Side-chain replacements in a nanobody against ribonuclease VapC

The target was ribonuclease VapC from Alphaproteobacteria.

Target sequence: MIAIDTNIVVRLLTRDEAQWARAHALVRDNEVFVASTVVLEADWVLRSVHRYARQEIVRALEMFSRLPRVRFQEPERVAAALQMAGEGVDLADALHLAAADGCEALVTFDRRFARLAAGARPPVREP

Starting nanobody, numbered sequentially along the chain: QVQLQESGGGSVQAGGSLKLSCAASGRPLSLFRVGWFRQAPGQDREFVATIYADGSTKYADSVKGRFTISRDNAKNTGYLQMNSLKPEDTAVYYCAAIEPYVITRRDEFDYWGQGTQVTVSS

Here is the predicted structure of the unmutated complex.
Amino acid sequence: MIAIDTNIVVRLLTRDEAQWARAHALVRDNEVFVASTVVLEADWVLRSVHRYARQEIVRALEMFSRLPRVRFQEPERVAAALQMAGEGVDLADALHLAAADGCEALVTFDRRFARLAAGARPPVREP
Amino acid sequence: QVQLQESGGGSVQAGGSLKLSCAASGRPLSLFRVGWFRQAPGQDREFVATIYADGSTKYADSVKGRFTISRDNAKNTGYLQMNSLKPEDTAVYYCAAIEPYVITRRDEFDYWGQGTQVTVSS
């Protein structure tokens, strides 16, 4: 099993002309591990540098996580975060909420996040 | 890693119907985003339809309402049902596939069939 970094993930998802074939071969030929920090960083790069919409990023990461030889760190938490992000929550916020499992609350200044995450565990509330 | 073979092409009069098949081997077609493309002589290859791994579909405006893309995962086969055919639908039709995780903004698919001829006479 090998770990892959954000650069590999982004090259795969964006079909980078120069590097995609090499990155694809890694996932084809190996059991690969993707840390939750890599998922978070990949979201930021795809959204901020490549300007993809949330729905495109969520679909791509969800499909990538379902590959037989790809393992995400804490896969149930990442899957829950992807589901919430598909419903309109920013993926970074959804990942933070998933990581806060067992806490009393996730506290945020983001009113939209708190509203969209109504009913979530832990509760999302304003200060 | 996946091999694609189209079938079901042929000649038909305008207003007729054809159903194209795309048989896959090597890997389950359900793991891929599948597309159909066509190329008339002397023209660039153009997008026709795609079906995503989650089952959602998209069509070119020129075929919307007349063509239906589908797949049968048990038979490892994709389909393009073509109704109300017109002479301008005459082309070589290609089945294509790409890994489902790719965010593509272009018709850049990685796996292609050999093509099947569709001829629509008036």

Nothing was measured in the laboratory; all structures and effects on binding were computed predictions.

1. The first candidate combined P100L and Y101M in the binder's CDR3 loop. P100 lay against target M63, while Y101 nestled among target L12, L13, M63, F64 and L67 and hydrogen-bonded to H24. Predicted binding fell sharply. No reliable bound arrangement emerged. Losing the aromatic ring and its hydroxyl was a plausible cause, although the two replacements were not separated.

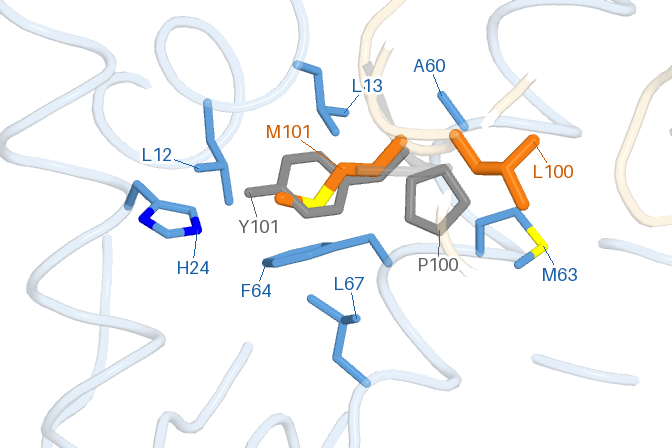
P100L and Y101M near target L12, L13, H24, M63, F64 and L67, with old side chains gray, new ones orange and target residues blue. Only one of the repeated predictions is pictured each time, with dashes for its possible hydrogen bonds; some don't hold up in repeat predictions, and the text doesn't count them.

2. Y52F and I103V were made together. Binder Y52, in CDR2, rested on target R59. I103, in CDR3, touched target Y52, E56 and A60 and shared a backbone hydrogen bond with L13. The candidate's predicted affinity came out behind that of the parent sequence, the best design so far. Its placement was uncertain, so contacts could not show whether the missing hydroxyl or the shorter aliphatic side chain mattered.

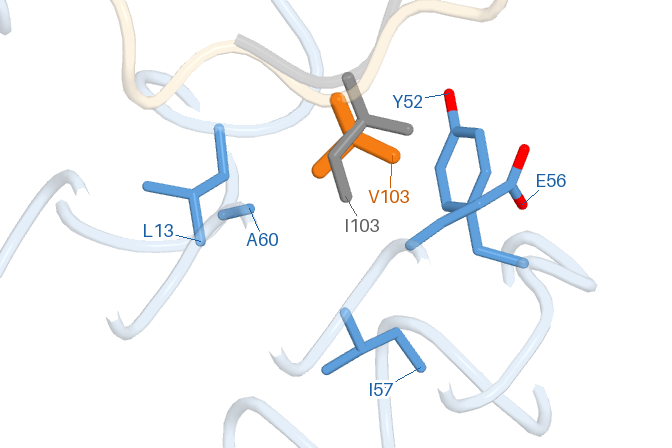
I103V beside target L13, Y52, E56, I57 and A60.

3. I103K put a lysine in place of the isoleucine lying against target Y52, E56 and A60. As modeled, it severely impaired binding. The nanobody could not be placed with confidence. Despite the nearby acidic E56, this site probably suited a branched hydrocarbon better than a flexible, charged side chain.

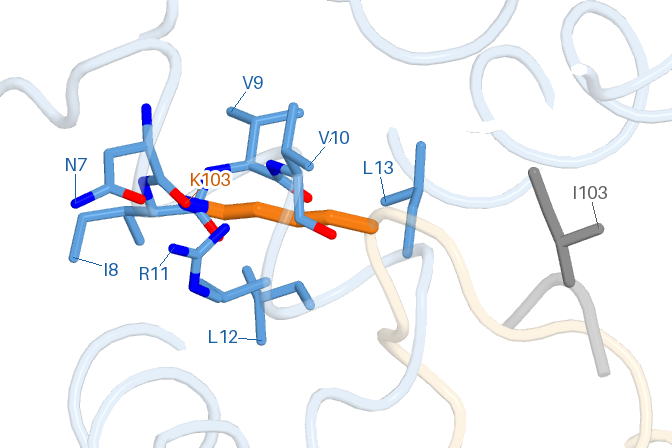
I103K, overlaid on the parent sequence's pose, near target residues N7 through L13.

4. Y111P replaced a CDR3 tyrosine that had no consistent contact with the target. The prediction was that it weakened binding. No dependable pose was found. Proline restricts the backbone and lacks an amide hydrogen, so it may have distorted the loop carrying the contact residues.

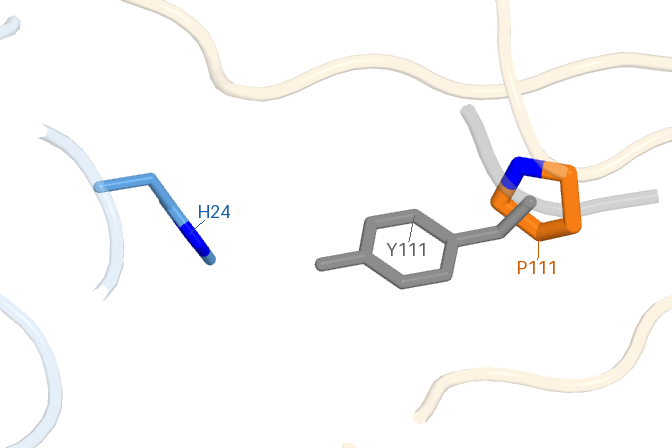
Y111P shown with target H24.

5. R105A removed a long, charged CDR3 side chain that made no lasting target contact. It appeared to have essentially no effect on computed binding, and the parent sequence was retained. Alanine also stayed free of persistent contacts, suggesting that this side chain contributed little to the interface.

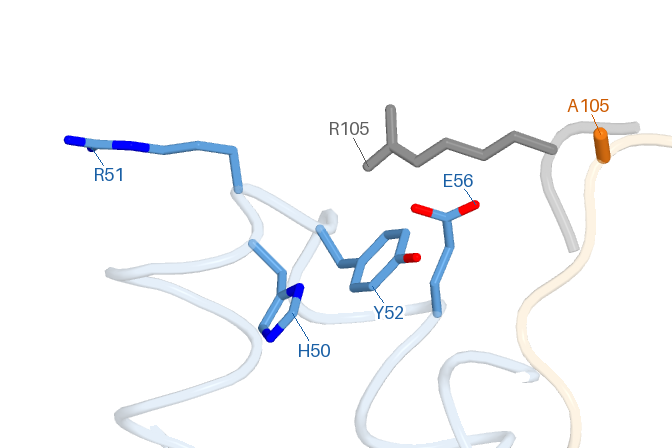
R105A shown with target H50, R51, Y52 and E56.

6. V102I added one carbon to a CDR3 residue that leaned on target R15. With this replacement, the binder was expected to grip more tightly, and the candidate became the parent sequence. I102 kept the R15 contact and also reached target W20. The gain probably came from covering more nonpolar surface while preserving valine's branching near the backbone.

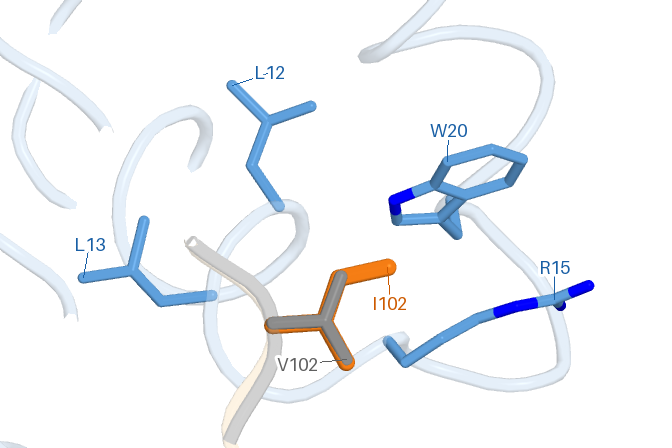
V102I among target L12, L13, R15 and W20.

7. P100T and Y101M replaced the proline on target M63 and the tyrosine spanning the target's hydrophobic patch and H24. Predicted binding dropped far below that of the parent sequence. The complex had no well-defined arrangement. Both this candidate and the first contained Y101M, which cast suspicion on methionine, but both had also lost the proline.

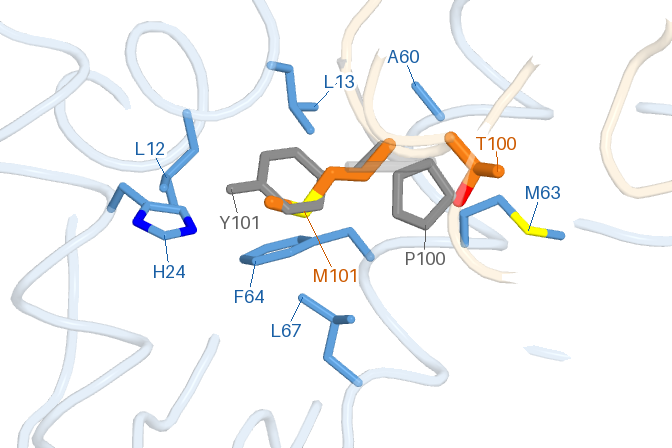
P100T and Y101M near target L12, L13, H24, M63, F64 and L67.

8. S56D changed a CDR2 serine that hydrogen-bonded to target R59. In computed affinity the candidate came out ahead of the parent sequence, and the replacement was carried forward. D56 formed a salt bridge with R59, which was already paired with binder D54. A second carboxylate presumably complemented the positive arginine better than a neutral hydroxyl had.

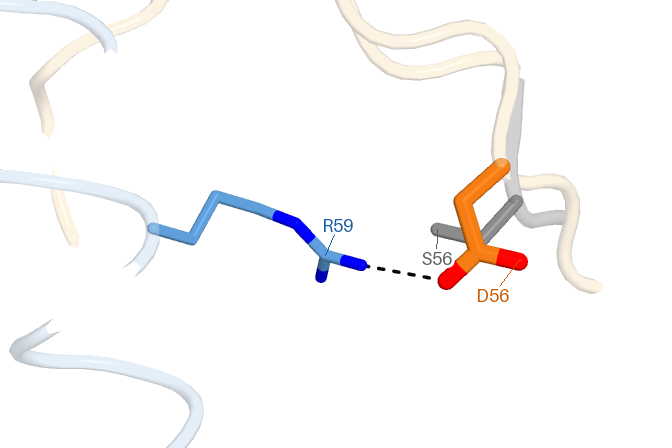
S56D beside target R59.

9. D54S removed the other CDR2 carboxylate paired with target R59. In the model, binding was impaired. S54 made no regular target contact, and the D56 salt bridge disappeared too, although binder D110 gained a contact with target W20. D54 may therefore have helped hold R59 where both aspartates could reach it.

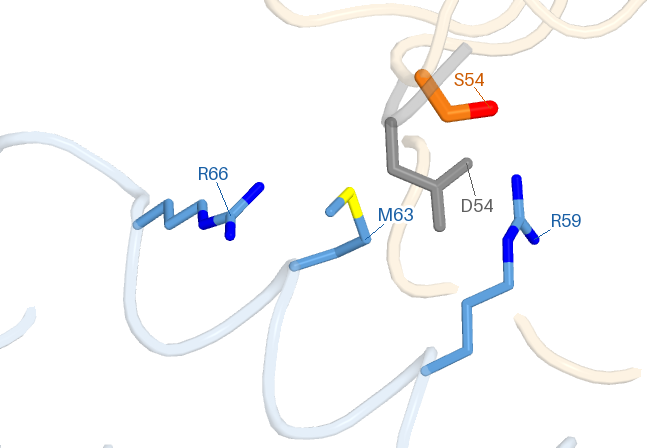
D54S near target R59, M63 and R66.

10. D110V exchanged the CDR3 aspartate that formed a salt bridge with target R15 for a nonpolar residue. It was predicted to weaken binding greatly. Valine still touched R15 but could not pair with its charge. Binder E99 also lost contact with target H24, and binder Y101 lost both its L13 contact and its hydrogen bond to H24. The salt bridge seemed to brace much of the loop.

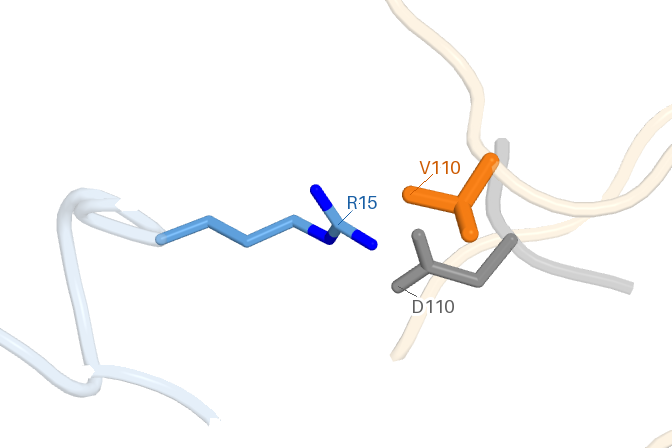
D110V beside target R15.

11. D56I and Y101I introduced two isoleucines. D56 had paired with target R59, while Y101 covered the hydrophobic patch and, in this parent sequence, hydrogen-bonded to target W20 as well as H24. The pair appeared to damage predicted binding badly. No trustworthy pose resulted. Isoleucine could supply neither the charge nor the hydroxyl, so either replacement might have been responsible.

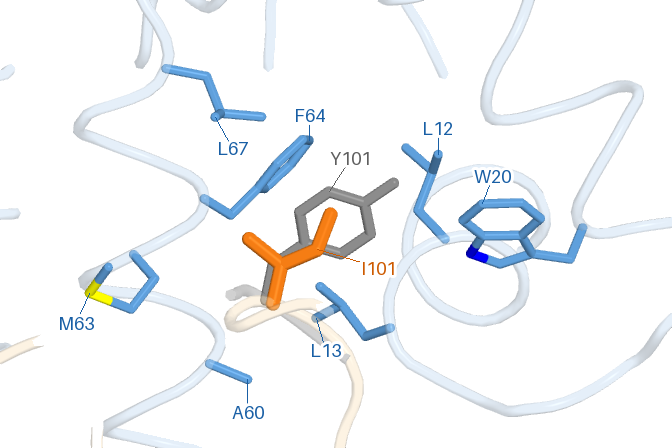
Y101I among target L12, L13, W20, M63, F64 and L67.

12. Y52F and Y101Q altered two binder tyrosines, one against target R59 and the other on the hydrophobic patch. Once both were made, the binder was expected to hold far more loosely than the parent sequence. Its position on the target was unresolved. Glutamine can form hydrogen bonds, but was probably a poor substitute for a ring among nonpolar residues.

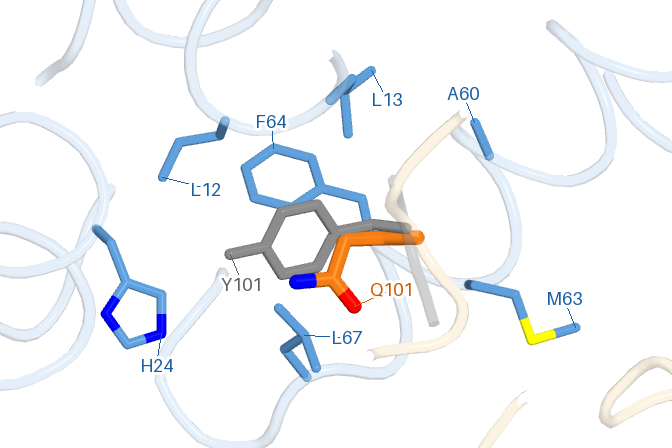
Y101Q among target L12, L13, H24, M63, F64 and L67.

13. Y52F alone removed the hydroxyl from the binder ring lying against target R59. Predicted binding stayed about level, and the replacement was not adopted. F52 preserved the contact, so the hydroxyl seemed dispensable. This pointed to I103V and Y101Q as the likely causes of the losses in candidates 2 and 12.

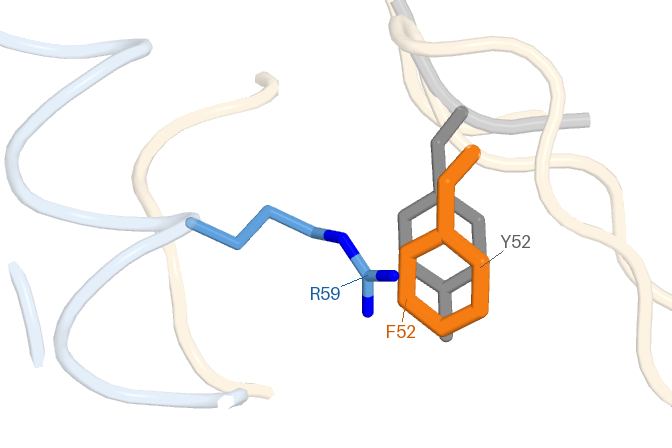
Binder Y52F beside target R59.

14. E99Y and P100A changed adjacent CDR3 residues, of which E99 touched target W20 and H24, and P100 touched M63. The candidate's predicted affinity exceeded that of the parent sequence, and both replacements were kept. Y99 retained the glutamate's contacts and added target L67, while A100 remained on M63. Binder A53 now also met target M63, and binder Y101 settled against H24. A larger nonpolar surface and a freer backbone may both have helped, but neither was tested alone.

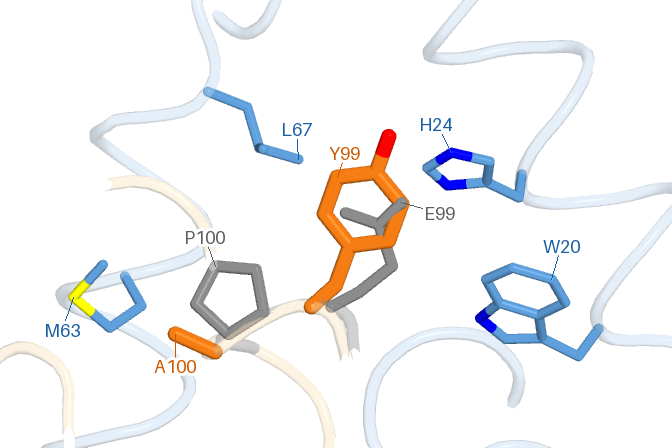
E99Y and P100A near target W20, H24, M63 and L67.

15. D56Y and D110S replaced aspartates that formed salt bridges with target R59 and R15, respectively. Modeled together, they reduced binding. Y56 only grazed R59, while S110 hydrogen-bonded to R15. Neutral side chains apparently could not make up for the two charge pairs, although the share of each was unknown.

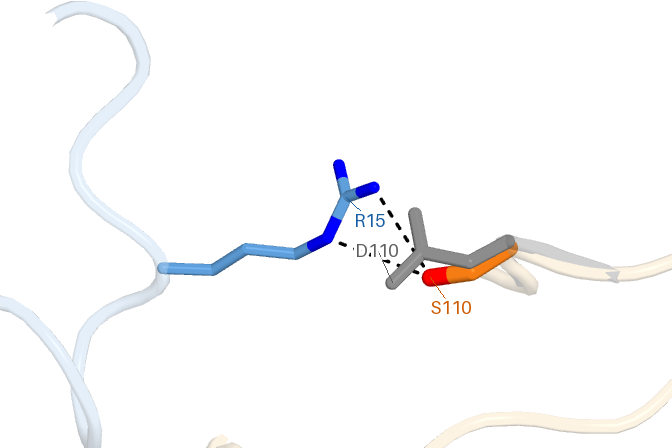
D110S beside target R15.

16. A100P and I102V restored two starting residues. A100 had rested on target M63, and I102 on R15 and W20. The prediction was much weaker binding. P100 still touched M63, but V102 reached only R15. Binder A53 parted from target M63, Y99 from L67, and Y101 lost its hydrogen bond to W20. The shorter valine probably contributed, in keeping with candidate 6, and proline may have hindered the seating of its neighbors.

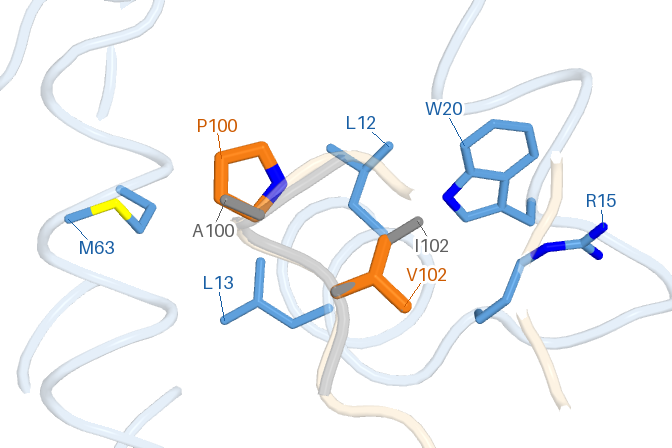
A100P and I102V among target L12, L13, R15, W20 and M63.

17. Y99F and Y101W exchanged two tyrosines for other aromatic residues. Y99 had touched target W20, H24 and L67, while Y101 filled the hydrophobic patch and hydrogen-bonded to W20 and H24. With both replacements, the expected grip was looser than that of the parent sequence. F99 contacted only W20. W101 stayed against target L13, M63, F64 and L67 but lost L12, H24 and both hydrogen bonds, although binder I103 gained target L46 and I57. One or both hydroxyls may have mattered, or tryptophan may have been too bulky.

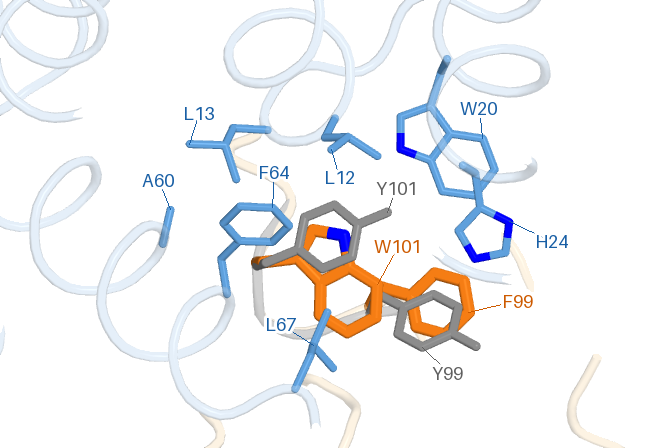
Y99F and Y101W near target L12, L13, W20, H24, F64 and L67.

The best design overall was candidate 14, which carried S56D, E99Y, P100A and V102I. It was predicted to bind far better than the starting nanobody, with moderate confidence in the modeled interface.

Final sequence: QVQLQESGGGSVQAGGSLKLSCAASGRPLSLFRVGWFRQAPGQDREFVATIYADGDTKYADSVKGRFTISRDNAKNTGYLQMNSLKPEDTAVYYCAAIYAYIITRRDEFDYWGQGTQVTVSS

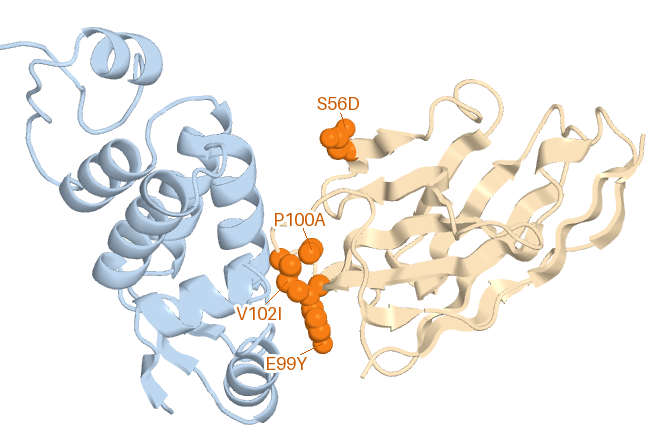
The whole final complex, with the target pale blue, the binder pale orange and side chains that differ from the start as orange spheres.

The predictions favored a binder that laid CDR3 across the target's largely helical, hydrophobic surface. Tyrosine at 101 was central, covering target L12, L13, M63, F64 and L67 while hydrogen-bonding to W20 and H24. Isoleucine suited position 102, where it reached target W20, and position 103, beside target Y52, E56 and A60. Tyrosine at 99 and alanine at 100 were favored as a pair.

Around this core, the predictions favored aspartates at 54 and 56 for target R59, and at 110 for target R15. Binder position 52 accepted tyrosine or phenylalanine, and 105 tolerated alanine. Binder L31, in CDR1, touched target L67 and P68 in the final model but was never varied. The changes to avoid were neutralizing those aspartates, shortening either isoleucine, and placing lysine at 103 or proline at 111. Every candidate that replaced Y101 also lost predicted affinity, although each carried a second replacement.